# Substitutions in a minibinder against a nucleotidyltransferase domain protein

The target is a polymerase beta nucleotidyltransferase domain-containing protein from Pseudomonadota.

Target sequence: MNPDVSAAHKLIRCSLPPEAAKLWLFGSRARGDARRWSDIDIAVEPLRRLPPGLLAELREMLAESSLLLDVDLVDLSAASPALRNVIKEEGIAWND

Starting minibinder, 88 residues: SEAEQKARRAAARAFMKSLKNQINDLDDLLKEQGGSDELLKMYAKLINQIKAAKKFVKDGKLPEVLMNKLNVLLADLEEIKKKIEASM

Backbone model:
């Protein structure tokens, strides 16, 4: 696993503990066809109502972090049916 | 101002993304075709862009946090250069 993928997970979990949301890796890194500098695509599945603005704040924190890879953070509760199907088909659960 | 600083940070992120995309393209071509003078020219253009960006950081025109990220991309490009040369 790319060190930035693990680091991104840790940063996200600081704001979204396991009881607050399930996390899913999707996209090229889940499919195994990631390019050398591909983004990290993460889906957030809320398990309870999240504080307003939490995800927006988390996106800002990730964008300004020392992470080398860009993180694309998607809210499953607001996702299109097409995107939900993509994550259902290829998503890898991050329940740890 | 906050708006100006936010726009500057967004521009810096877009520039870094452009560099990463170009490195991806170079790496893909290396895997598909092997090394060549064309790929060494692509490498050289990327090195020049990074050197110019590092100067902008030193001049205060780009955020300081970019310096470490630019050095990582530079090291990655040196690794790719070795692979280009080894397959020529």
């Amino acid at each position: 696993m790319n060190p930035d993928v693990s680091a991104a997970h840790k940063l996200i979990r600081c704001s979204l503990p396991p009881e607050a949301a399930k996390l899913w890796l999707f996209g090229s890194r889940a499919r195994g066809d990631a390019r050398r500098w591909s983004d990290i695509d993460i889906a957030v599945e809320p398990l309870r109502r999240l504080p307003p603005g939490l995800l927006a704040e988390l996106r800002e924190m990730l964008a300004e972090s020392s992470l080398l890879l860009d993180v694309d953070l998607v809210d499953l509760s607001a996702a299109s049916p097409a995107l939900r199907n993509v994550i259902k088909e290829e998503g890898i659960a991050w329940n740890d | 101002s906050e708006a100006e600083q936010k726009a500057r940070r967004a521009a810096a992120r877009a520039f870094m993304k452009s560099l990463k995309n170009q490195i991806n393209d170079l790496d893909d071509l290396l895997k598909e075709q092997g090394g060549s003078d064309e790929l060494l020219k692509m490498y050289a253009k990327l090195i020049n862009q990074i050197k110019a960006a590092k100067k902008f950081v030193k001049d205060g025109k780009l955020p300081e946090v970019l310096m470490n990220k630019l050095n990582v991309l530079l090291a990655d490009l040196e690794e790719i250069k070795k692979k280009i040369e080894a397959s020529m």

The site consists mainly of two target loops. One runs from Arg35 to Asp39, placing two arginines beside aromatic Trp37. The other runs from Ser65 to Asp70 and follows a helix bearing Glu60, Ala63 and Glu64. The binder faces them with helices 1 and 3. All structures here are modeled, so every effect on binding is a prediction, not a measurement.

## Candidate 1

What does K6E+R13G+V72L do to the starting design?

Prediction: It is computed to be strongly unfavorable. Binder residue 13 loses its contact with target Ala63, and glycine may also destabilize helix 1. Binder Leu72 still meets target Leu68, while position 6 has no steady contact before or after. Their individual effects cannot be separated.

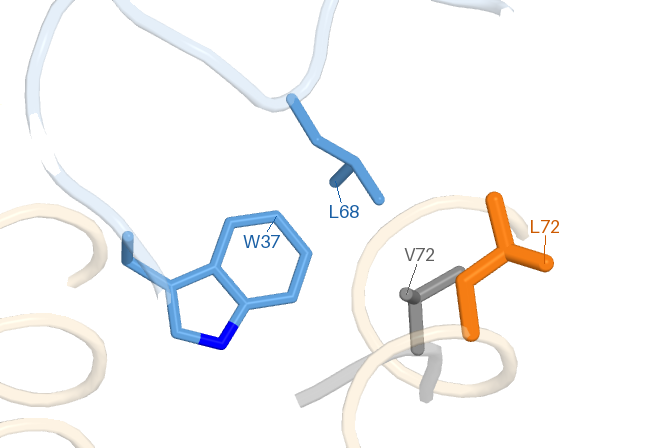
V72L is shown near target Trp37 and Leu68, with the old side chain gray, the new one orange and target residues blue. Only one of the repeated predictions is pictured each time, with dashes for its possible hydrogen bonds; the text follows the consensus of the predictions, so the two can differ.

## Candidate 2

How does K6R+K20F+N24G compare with the start?

Prediction: It is predicted to weaken binding greatly. Binder Phe20 still touches target Trp37 but lacks lysine's salt bridge to Asp70 and hydrogen bond to the Leu68 backbone. Binder Gly24 gives up hydrogen bonds to the target's Arg36 and Trp37 backbone, and Arg6 finds no steady partner. The lost polar contacts probably matter.

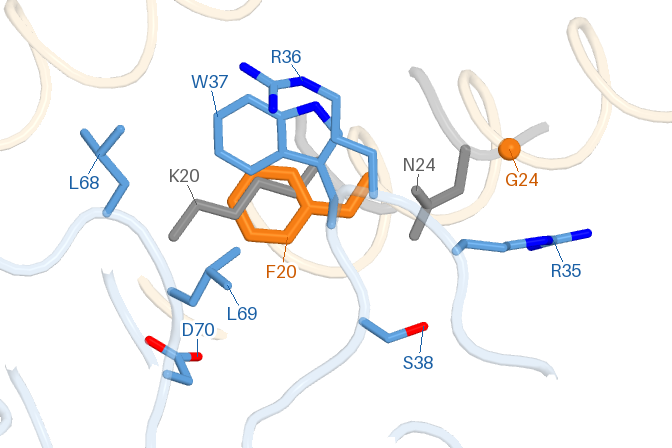
K20F and N24G appear with target Arg35 to Ser38 and Leu68 to Asp70.

## Candidate 3

What follows from Q22M in helix 1?

Prediction: This substitution is predicted to strengthen binding. Neither glutamine nor methionine steadily touches the target, so the contacts do not explain the gain. The Q22M design becomes the current lead.

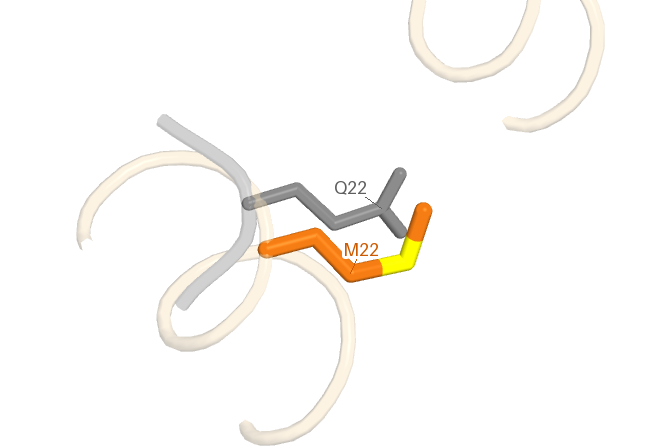
Q22M is shown with no target residue close enough to draw.

## Candidate 4

How does the current lead respond to D25E+D27E+A44D?

Prediction: The set is computed to be roughly neutral and is not kept. The longer glutamates at binder positions 25 and 27 lose salt bridges to target Arg35 and Arg36, respectively. Position 44 in helix 2 stays out of contact. Those bridges appear dispensable, at least in this combination.

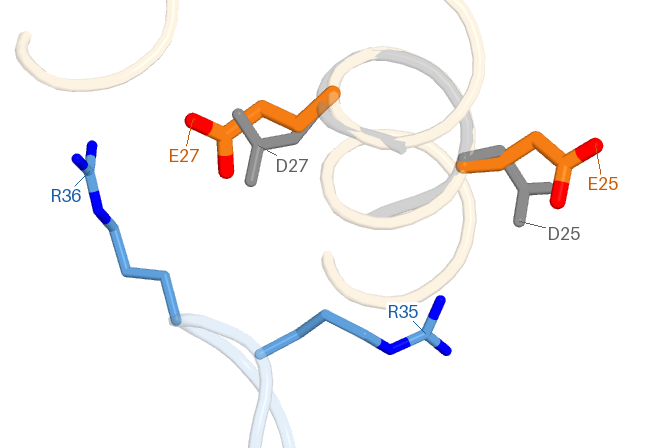
D25E and D27E are drawn with target Arg35 and Arg36.

## Candidate 5

What is the effect of R9K+R13L+N24F?

Prediction: It is computed to be highly unfavorable. In the current lead, Arg9 and Arg13 pair with target Glu64, and Asn24 hydrogen-bonds to the Trp37 loop. Leucine and phenylalanine side chains cannot form such bonds, but this candidate cannot be placed reliably on the target, so its contacts are unknown.

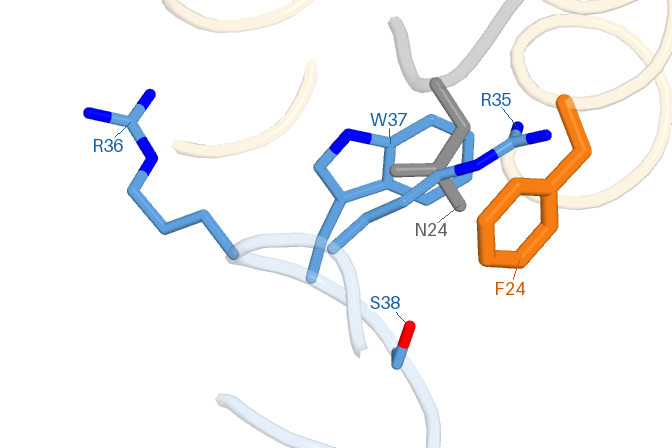
N24F is shown with target Arg35, Arg36, Trp37 and Ser38.

## Candidate 6

How does R9K+R13V+K17P fare?

Prediction: Binding is predicted to weaken sharply. Binder positions 9 and 13 lose their salt bridges to target Glu64, and position 17 loses its bridge to Asp39. Even lysine, which conserves the charge, does not reproduce Arg9's contact here. Proline may additionally distort helix 1.

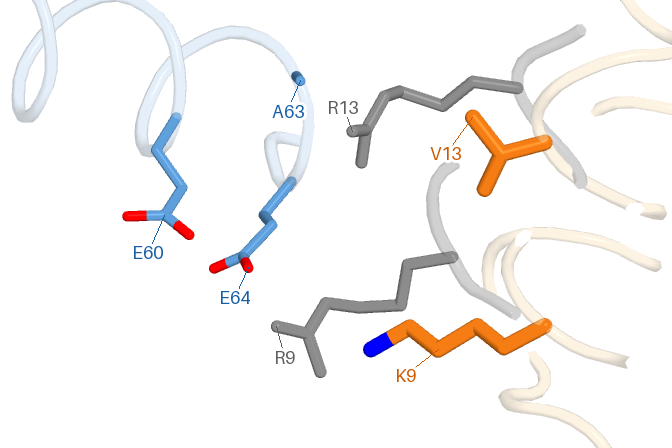
R9K and R13V appear with target Glu60, Ala63 and Glu64.

## Candidate 7

What does I23W do in helix 1?

Prediction: It is computed to be very unfavorable. Binder Ile23 rests against target Trp37, whereas tryptophan also reaches Arg36. That target arginine loses its salt bridge with binder Asp27 and its backbone hydrogen bond with Asn24, suggesting that the large ring crowds its neighbors.

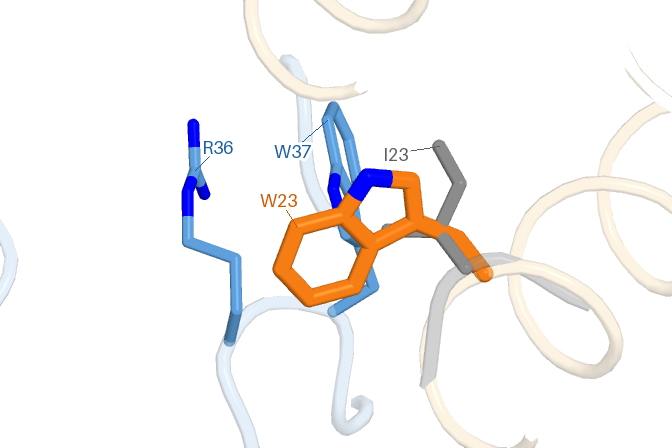
I23W is drawn beside target Arg36 and Trp37.

## Candidate 8

What does I80T do in helix 3?

Prediction: It is predicted to weaken binding. Threonine trades isoleucine's nonpolar contact with target Arg36 for a hydrogen bond. Binder Asn24 also loses its bond to that arginine's backbone, and Asp27 fits against it less closely. The new bond apparently does not repay these losses.

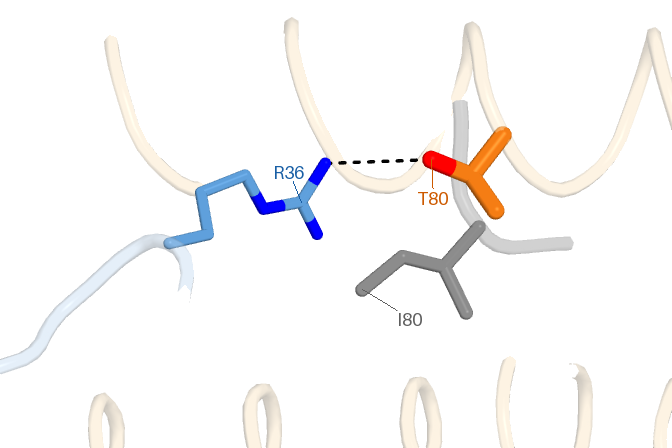
I80T is shown with target Arg36.

## Candidate 9

What happens with F15I+Q33G+I80T?

Prediction: The combination is computed to be favorable and becomes the current lead, retaining Q22M. None of the new residues steadily touches the target, so position 80 gives up its contact with Arg36. Elsewhere, binder Lys6 gains a salt bridge to target Glu60 and binder Val65 meets target Ser66, although Asn24 and Asp27 suffer the same losses as in candidate 8.

Since I80T alone is unfavorable, F15I in helix 1, Q33G in a loop, or both may adjust how the binder sits. Neither is tested alone.

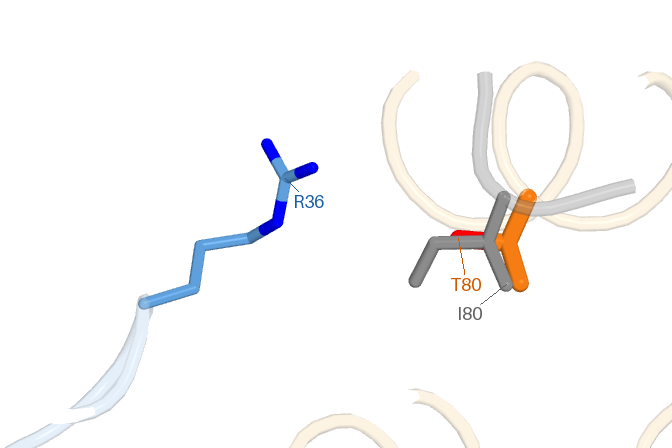
The I80T substitution of this candidate is shown with target Arg36.

## Candidate 10

How does I23F affect the current lead?

Prediction: It is computed to be unfavorable. Like tryptophan, phenylalanine touches target Arg36 as well as Trp37. Binder Val72 gains contact with Trp37, but binder Asp76 no longer lies snugly against Arg36. Both aromatic results suggest that this space suits the smaller isoleucine.

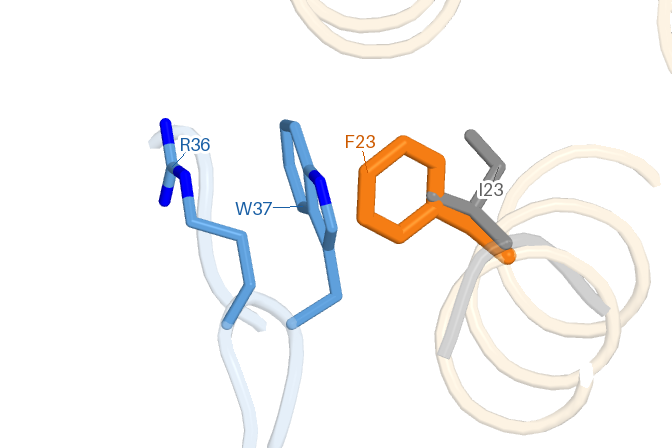
I23F appears beside target Arg36 and Trp37.

## Candidate 11

What follows from R13Q?

Prediction: Binding is predicted to weaken. Glutamine keeps the contact with target Ala63 and adds a hydrogen bond to its backbone, but loses the salt bridge to Glu64. Charge pairing seems to be worth more here than a neutral hydrogen bond.

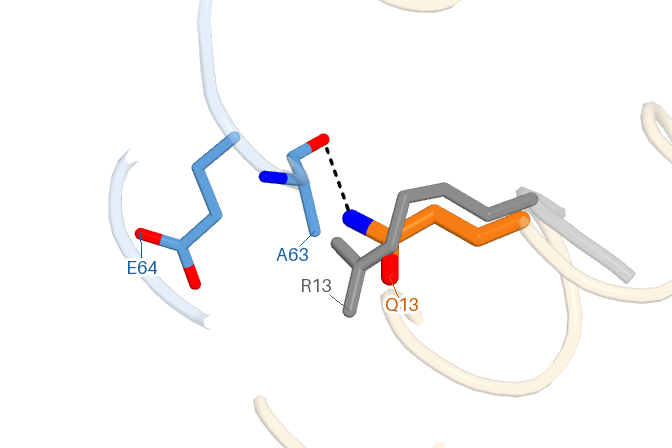
R13Q is drawn with target Ala63 and Glu64.

## Candidate 12

How does R13V+N24T+D25Y fare?

Prediction: The set is computed to be strongly unfavorable. Binder Val13 still touches target Ala63 but cannot pair with Glu64, and binder Tyr25 loses the bridge to target Arg35. Binder Thr24 only grazes the loop, losing asparagine's hydrogen bond to the Trp37 backbone, perhaps for lack of reach. Any of these losses could contribute.

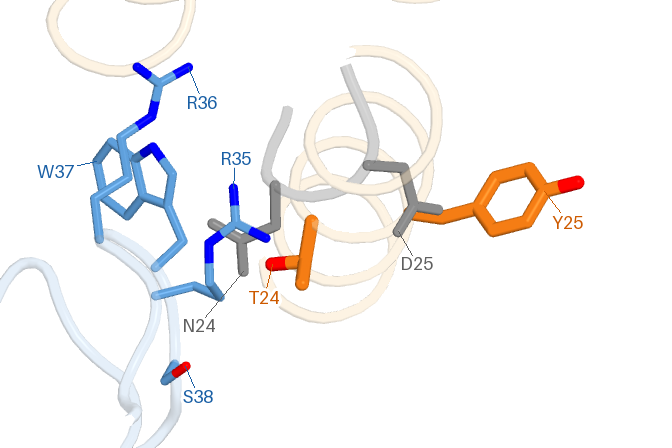
N24T and D25Y appear with target Arg35 to Ser38.

## Candidate 13

What is the effect of L73N in helix 3?

Prediction: It is predicted to weaken binding greatly. Both side chains touch target Trp37, so contacts alone do not explain the drop. A polar amide is probably a poor replacement for leucine's hydrocarbon against the indole ring.

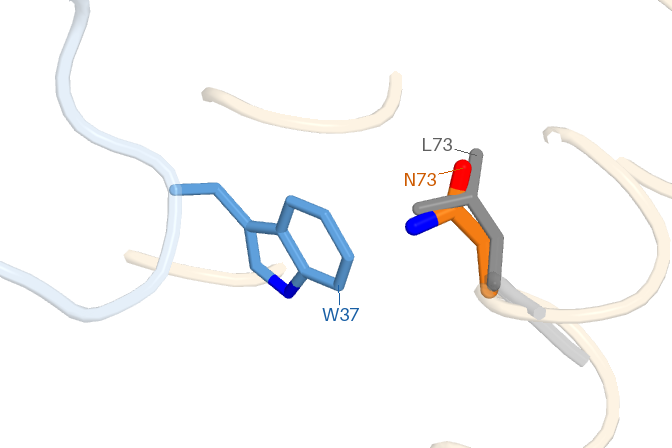
L73N is shown beside target Trp37.

## Candidate 14

What does L73W do at the same position?

Prediction: It too is computed to be highly unfavorable. Contact with target Trp37 persists, but the salt bridges rearrange. Binder Lys6 and Lys17 lose target Glu60 and Asp39, while binder Lys20 and Lys69 gain Asp39 and Asp70, respectively. The added bulk may shift the whole interface.

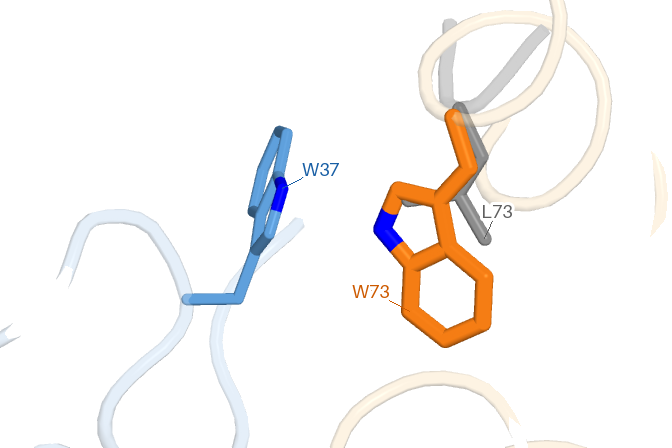
L73W is drawn beside target Trp37.

## Candidate 15

How does D28E+V65T+L73F compare with the current lead?

Prediction: Binding is predicted to weaken markedly. Binder Glu28 loses the salt bridge to target Arg35, and binder Thr65 loses valine's contact with target Ser66. Binder Phe73 still meets Trp37. The result fits a preference for leucine at 73, though the accompanying substitutions could also be responsible.

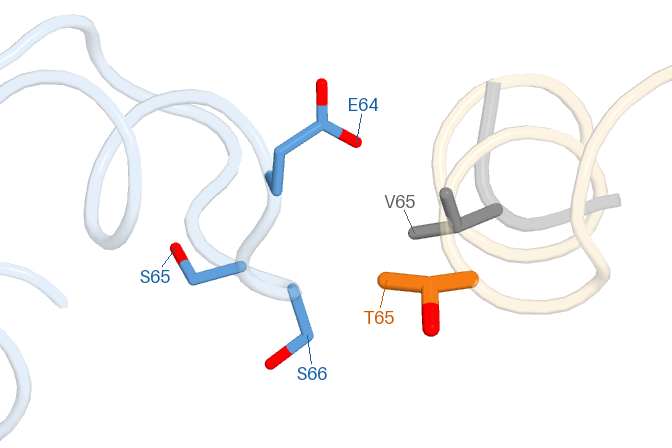
V65T appears with target Glu64, Ser65 and Ser66.

## Candidate 16

What happens with K20Y+D28N+D76A?

Prediction: It is computed to be very unfavorable. Binder Tyr20 keeps lysine's backbone hydrogen bond and adds contact with target Leu68 and Leu69, but loses the bridge to Asp70. Binder Asn28 loses the bridge to target Arg35, while Ala76 forfeits both the bridge to target Arg36 and the hydrogen bond to Trp37. Extra nonpolar contact apparently cannot compensate.

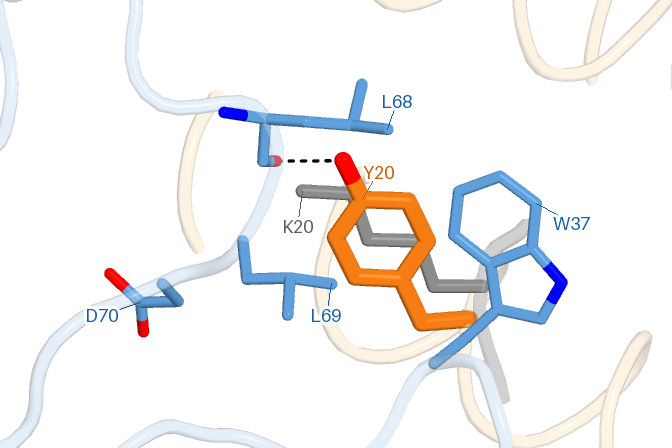
K20Y is shown with target Trp37, Leu68, Leu69 and Asp70.

## Candidate 17

What does K17L do in helix 1?

Prediction: It is predicted to weaken binding. Binder Lys17 forms a salt bridge with target Asp39, whereas leucine merely brushes Asp39 and Asp70. This acidic patch probably prefers a positive partner.

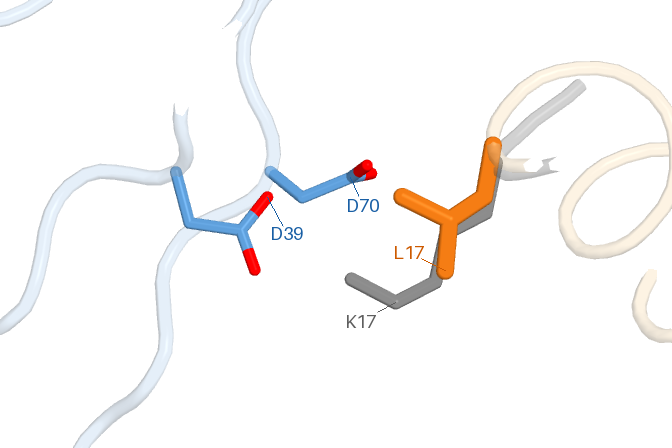
K17L is drawn with target Asp39 and Asp70.

## The resulting design and what the target wants

The best design is candidate 9, which carries F15I+Q22M+Q33G+I80T and is predicted to bind far more strongly than the start.

Final sequence: SEAEQKARRAAARAIMKSLKNMINDLDDLLKEGGGSDELLKMYAKLINQIKAAKKFVKDGKLPEVLMNKLNVLLADLEETKKKIEASM

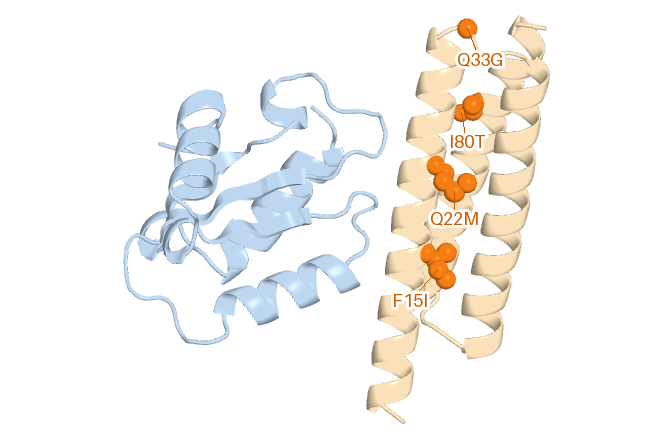
The final complex shows the target in pale blue, the binder in pale orange and side chains that differ from the start as orange spheres.

The predictions favor preserving the central interface, since every retained substitution ends up without steady target contact. Around target Trp37, they favor medium-sized aliphatic side chains, binder Ile23 and Leu73. Opposite target Glu64 and Asp39, they favor positive charge at binder Arg13 and Lys17. Single substitutions support each of these preferences.

Combined substitutions suggest, less directly, keeping binder Lys20 and Asn24 for their hydrogen bonds to the target's loop backbones, Lys20 also for its bridge to Asp70, and Asp76 for its bonds to target Arg36 and Trp37. Binder positions 25 and 27 appear more tolerant, at least of glutamate.

The predictions disfavor aromatic bulk at binder position 23, asparagine or tryptophan at 73, and neutral replacements for the basic residues facing the target's acids. An added contact is no guarantee of improvement when it displaces existing ones.